# Nanobody variants against a NifU C-terminal domain protein

Our target was the NIF system FeS cluster assembly NifU C-terminal domain-containing protein from the Parcubacteria group, or possibly one domain of it. The site comprised two helical stretches and a loop, with a mixture of hydrophobic, polar and charged side chains.

The target sequence: MQKNKSTNKNIIDQIKKEIDKLRPFIQEDGGDVEFVSFDKKTGTVEVELMGHCVGCPLSTITLKQGLEKNLQQAVPEVKEVIAI

The starting binder, a 126-residue nanobody: EVQLLESGGGLVQPGGSLRLSCAASGFISRRDLDSWVRQAPGKGPEWVSGIVWSLDLLYYADSVQGRFTISRDNSKNTLYLQMNSLRAEDTAVYYCARAEFTFTKSPEEQLESASRGQGTLVTVSS

Numbering ran sequentially along each chain, with no antibody scheme. All structures and binding effects came from computational prediction, and none was measured at the bench. Each design was compared with the best so far, which we will call the parent sequence.

Design 1. The combination of p.Tyr59His in CDR2 with p.Phe103Leu and p.Lys105Leu in CDR3 came out far behind in the prediction. In the starting binder, Tyr59 had rested on target Thr62, Gln65 and Gly66, Phe103 had covered target Phe25, Ile26 and Leu63, and the Lys105 backbone had hydrogen-bonded to target Thr62. The variant could not be placed reliably. Shrinking two aromatic side chains may have cost packing, but no single mutation could be blamed.

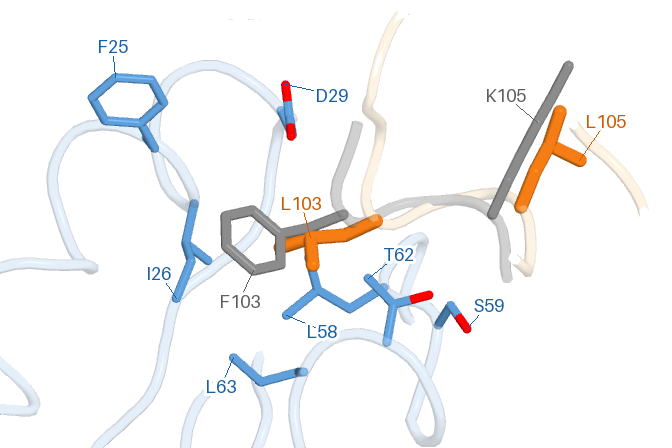
Mutations p.Phe103Leu and p.Lys105Leu are laid onto the earlier pose, with old side chains in gray, new ones in orange, and target residues including Phe25, Ile26, Thr62 and Leu63 in blue. In every panel, a dashed line is a polar contact in that particular model; some don't hold up in repeat predictions, and the text doesn't count them.

Design 2. In CDR3, p.Ser106Lys was predicted to strengthen binding. The serine had only grazed target Thr62, whereas the lysine lay against target Ile61. Remember that lysine carries a long hydrocarbon stem beneath its charge, which plausibly reached a hydrophobic surface that serine could not. This design became the parent sequence.

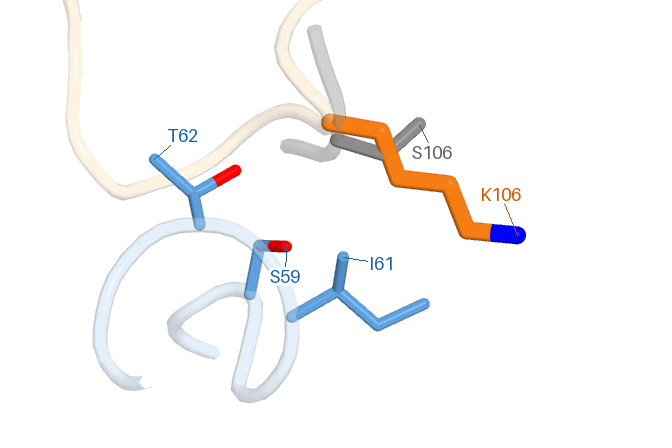
Mutation p.Ser106Lys is shown with target Ser59, Ile61 and Thr62.

Design 3. With p.Arg31Met in CDR1, predicted binding weakened sharply. The arginine had formed salt bridges with target Glu28 and Asp29, and had both leaned on target Phe25 and hydrogen-bonded to its backbone. No dependable arrangement emerged for the variant. Methionine is long and flexible but neutral, so the likely cost was the positive charge facing that acidic pair.

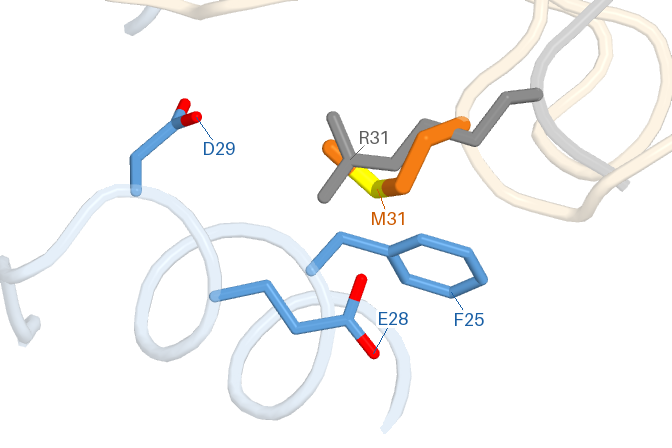
Mutation p.Arg31Met appears beside target Phe25, Glu28 and Asp29.

Design 4. Next door, p.Arg30Val came out ahead in the prediction. This arginine had paired with target Glu28 in the starting binder, but in the parent sequence it only lay against target Phe25. Valine kept that contact, although binder Leu55 lost touch with target Leu22. A compact hydrophobic group may have suited the aromatic ring better than a long side chain with an unpaired charge. The mutation was carried forward.

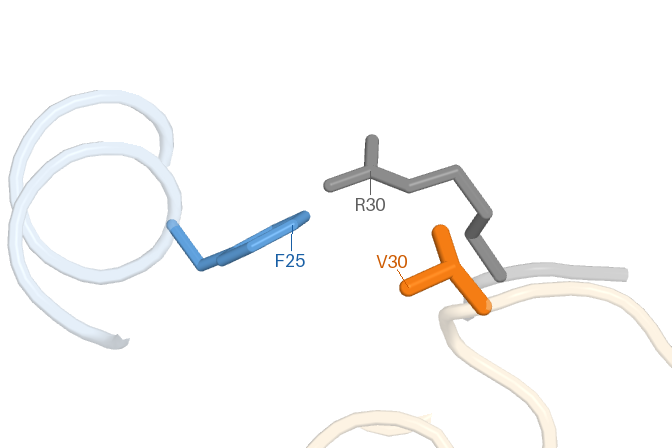
Mutation p.Arg30Val is drawn with target Phe25.

Design 5. The CDR2 mutation p.Leu55Ile was predicted to diminish binding greatly. Leucine had touched target Phe25 while its backbone hydrogen-bonded to target Asn70. Isoleucine touched both Leu22 and Phe25 of the target, but the hydrogen bond disappeared. Elsewhere, binder Leu58 left target Lys69 and binder Phe103 met target Thr62. Moving the side-chain branch closer to the backbone may have disturbed how the loop sat.

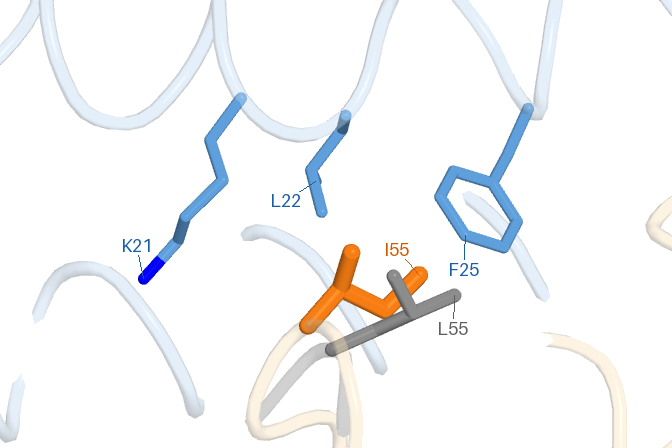
Mutation p.Leu55Ile is seen near target Lys21, Leu22 and Phe25.

Design 6. Together, p.Trp53Ser and p.Asp56Asn in CDR2 and p.Thr104Lys in CDR3 were predicted to boost binding. Binder position 53 had no lasting target contact in either form, and position 56 kept its backbone hydrogen bond to target Asn70. Binder position 104 shifted from target Pro57 to Asp29, while framework Tyr60 gained contact with target Lys69. A lysine beside an aspartate might have helped electrostatically, but no salt bridge appeared there and no mutation was tested alone. All three entered the parent sequence.

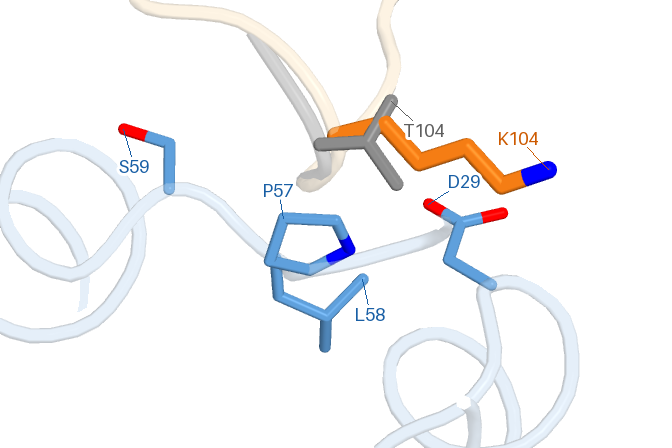
Mutation p.Thr104Lys is shown with target Asp29, Pro57, Leu58 and Ser59.

Design 7. The prediction put p.Phe101His, in CDR3, far behind the parent sequence. Phenylalanine had pressed against target Thr62, which histidine scarcely reached. Binder Arg31 and Tyr59 also lost their hydrogen bonds to the target backbone, though Arg31 gained packing against target Phe25. The smaller, more polar ring seemed to unsettle the interface well beyond its own position.

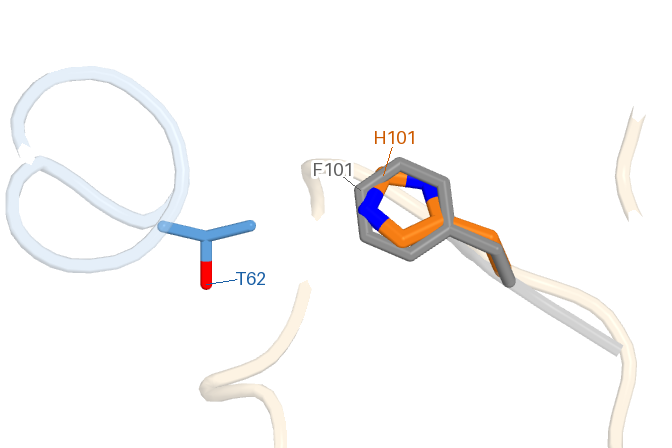
Mutation p.Phe101His appears beside target Thr62.

Design 8. Also in CDR3, p.Lys104His was predicted to weaken binding. Lysine had simply rested against target Asp29. Histidine hydrogen-bonded to the backbones of target Asp29 and Pro57 and touched target Asp29, Cys56 and Leu58. These contacts did not explain the result, and they remind us that a busier interface need not be a better one.

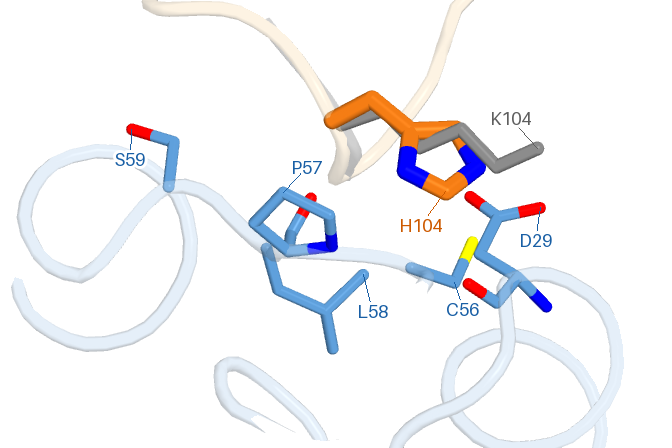
Mutation p.Lys104His is drawn with target Asp29, Cys56, Pro57, Leu58 and Ser59.

Design 9. Back in CDR2, p.Leu57Ile came out behind in the prediction. Leucine had spanned target Leu22 and Gly66, while isoleucine reached only the glycine. The backbone hydrogen bond of binder Asn56 moved from target Asn70 to Gln73, and binder Tyr60 parted from target Lys69. Leucine's shape was apparently better suited to bridging the two helices.

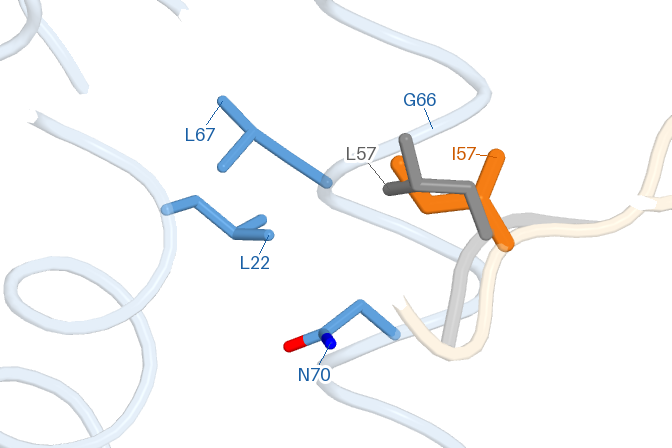
Mutation p.Leu57Ile is seen among target Leu22, Gly66, Leu67 and Asn70.

Design 10. Introducing p.Arg31Tyr in CDR1 diminished predicted binding. Tyrosine lay against target Phe25, but lacked arginine's hydrogen bond to that residue's backbone and its salt bridges to target Glu28 and Asp29. Binder Val30 also lost target Phe25, and binder Asn56 its bond to target Asn70. As with methionine, a neutral side chain seemed unable to stand in for the charge.

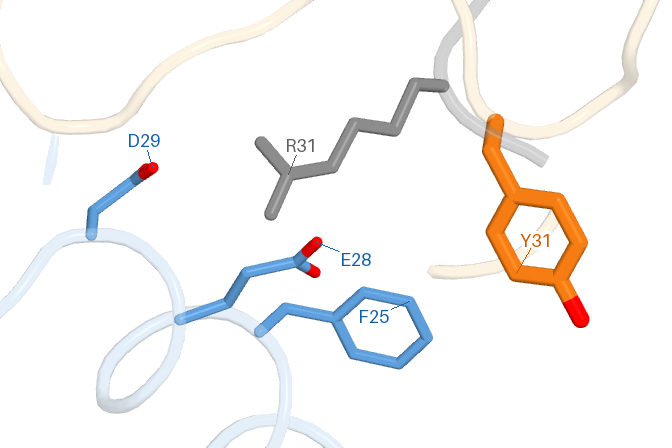
Mutation p.Arg31Tyr is shown with target Phe25, Glu28 and Asp29.

Design 11. In the same loop, p.Val30Ala came out about level in the prediction. Alanine touched target Phe25 just as valine had, suggesting that even a very small nonpolar group sufficed here. The parent sequence kept valine.

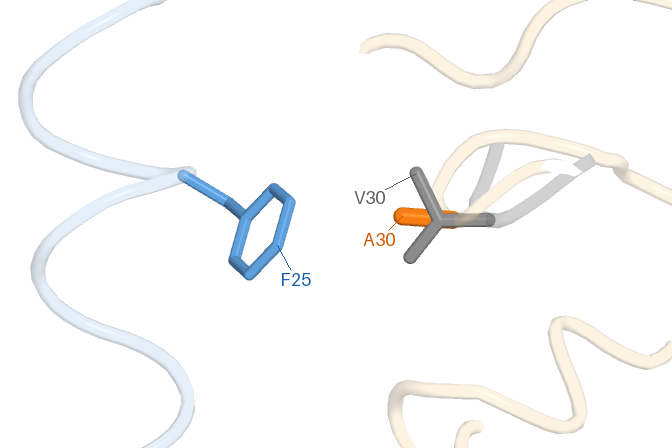
Mutation p.Val30Ala appears beside target Phe25.

Design 12. The CDR3 mutation p.Thr102Phe was predicted to weaken binding severely. Threonine had only brushed target Asp29 and Thr62 in the parent sequence, yet the variant yielded no trustworthy complex. Perhaps there was no room for a bulky ring, or perhaps threonine helped shape the loop between binder Phe101 and Phe103.

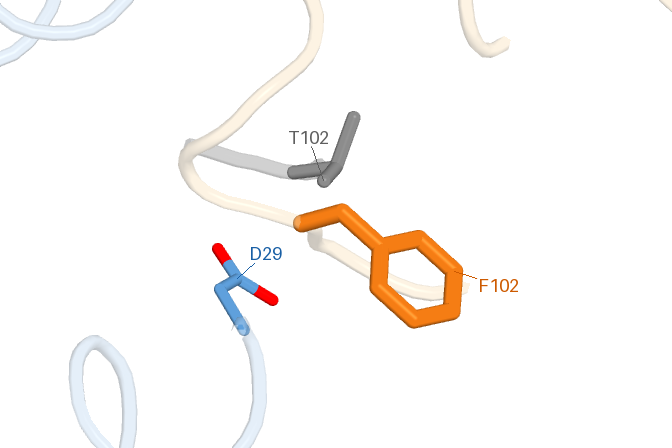
Mutation p.Thr102Phe is drawn with target Asp29.

Design 13. In CDR2, p.Leu58Ile left predicted binding essentially unchanged. Leucine had lain along target Lys69 and Gln73, and isoleucine retained only the lysine contact. These long, flexible partners may have demanded little of the side chain's exact shape. Leucine stayed in the parent sequence.

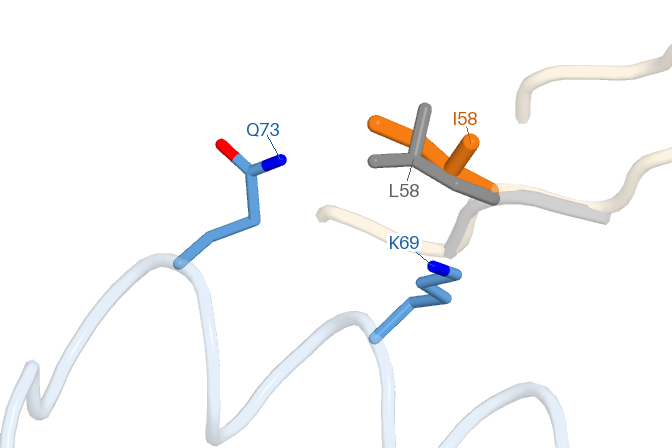
Mutation p.Leu58Ile is seen near target Lys69 and Gln73.

Design 14. One position along, p.Tyr59Asn fell far behind in the prediction. Tyrosine had covered target Thr62, Gln65 and Gly66 and hydrogen-bonded to the threonine's backbone. With asparagine, the binder's placement was uncertain. A glycine leaves a flat patch on a helix that a ring can cover, and asparagine was probably too short to supply either that cover or the hydrogen bond.

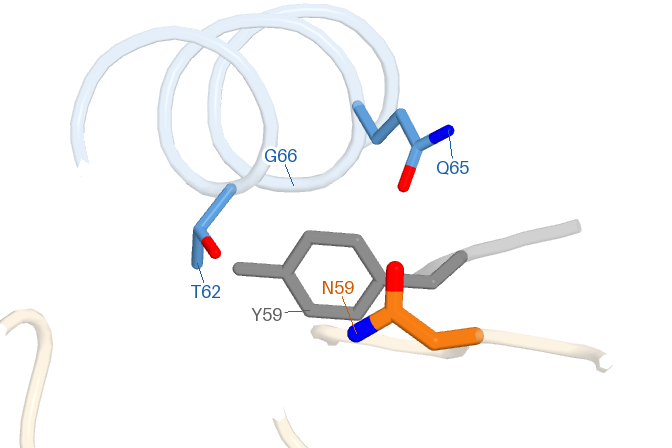
Mutation p.Tyr59Asn is shown with target Thr62, Gln65 and Gly66.

Design 15. Made this time in the parent sequence from design 6, p.Leu55Ile was predicted to diminish binding. Isoleucine again touched target Leu22 as well as Phe25, and here the backbone hydrogen bond to target Asn70 survived. Losing that bond therefore could not account for both results. A preference for leucine's shape remained plausible, although the contacts did not reveal why.

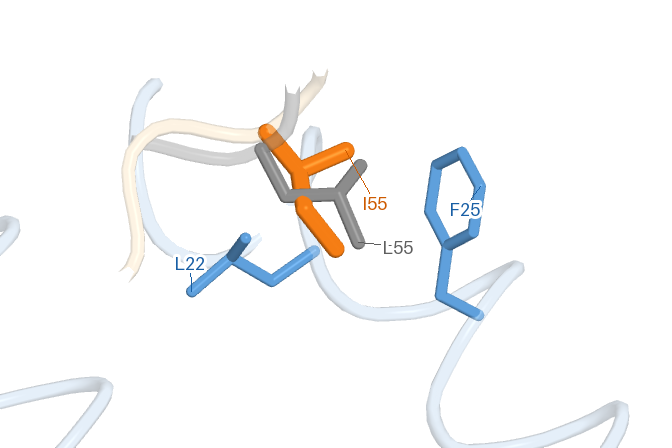
Mutation p.Leu55Ile appears beside target Leu22 and Phe25.

Design 16. The neighboring mutation p.Asn56Met made little difference to predicted binding. The backbone hydrogen bond switched from target Asn70 to Gln73, which methionine also leaned on, while binder Tyr60 lost target Lys69. The gains and losses may have canceled, and the parent sequence kept asparagine.

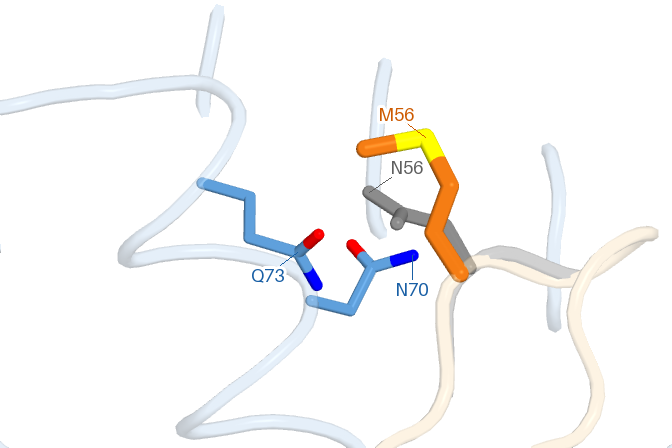
Mutation p.Asn56Met is drawn with target Asn70 and Gln73.

Design 17. Combining p.Leu58Tyr in CDR2 with p.Lys105Arg and p.Pro107Ser in CDR3 was predicted to weaken binding greatly. Binder Leu58 had contacted target Lys69 and Gln73, the Lys105 backbone had bonded to target Thr62, and Pro107 had skimmed that same threonine. The variant had no reliable position on the target. Added bulk or the loss of proline's rigidity could have mattered, but the effects could not be separated.

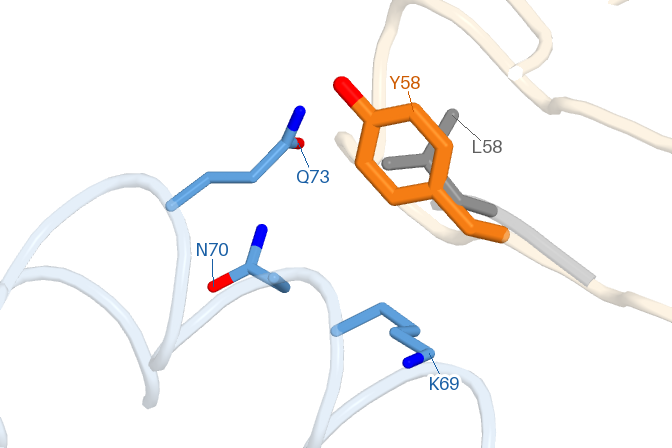
Mutation p.Leu58Tyr is laid onto the earlier pose near target Lys69, Asn70 and Gln73.

Design 6 ranked best overall and came out far ahead of the starting binder in the prediction, with a confidently modelled interface. It carried p.Arg30Val, p.Trp53Ser, p.Asp56Asn, p.Thr104Lys and p.Ser106Lys.

Its sequence: EVQLLESGGGLVQPGGSLRLSCAASGFISVRDLDSWVRQAPGKGPEWVSGIVSSLNLLYYADSVQGRFTISRDNSKNTLYLQMNSLRAEDTAVYYCARAEFTFKKKPEEQLESASRGQGTLVTVSS

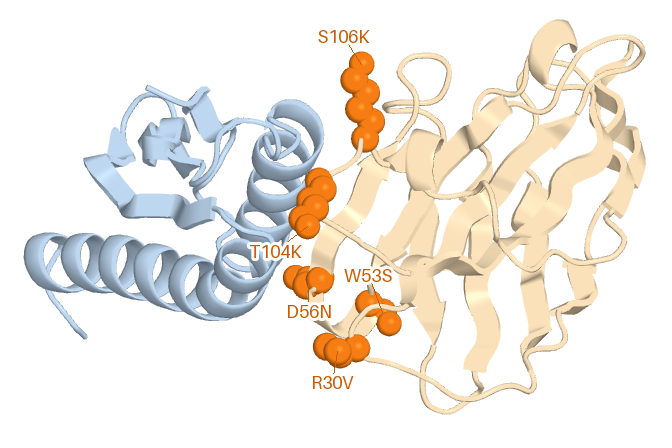
The whole final complex is shown with the target in pale blue, the binder in pale orange, and side chains that differ from the start as orange spheres.

So what did this target want from a binder? The predictions favored arginine at binder position 31, facing target Glu28 and Asp29, with a small nonpolar residue at position 30 against target Phe25. They favored leucines at binder positions 55 and 57, and the aromatic rings of binder Tyr59 and Phe101 around target Thr62. Binder Phe103 covered the target's hydrophobic patch of Phe25, Ile26 and Leu63, although it was never changed alone. Lysine was preferred to serine at binder position 106 and to histidine at 104, while positions 56 and 58 tolerated methionine and isoleucine, respectively.

On the binder, the predictions argued against removing the charge at 31, exchanging leucine for isoleucine at 55 or 57, putting smaller polar residues at 59 or 101, and placing a bulky ring at 102.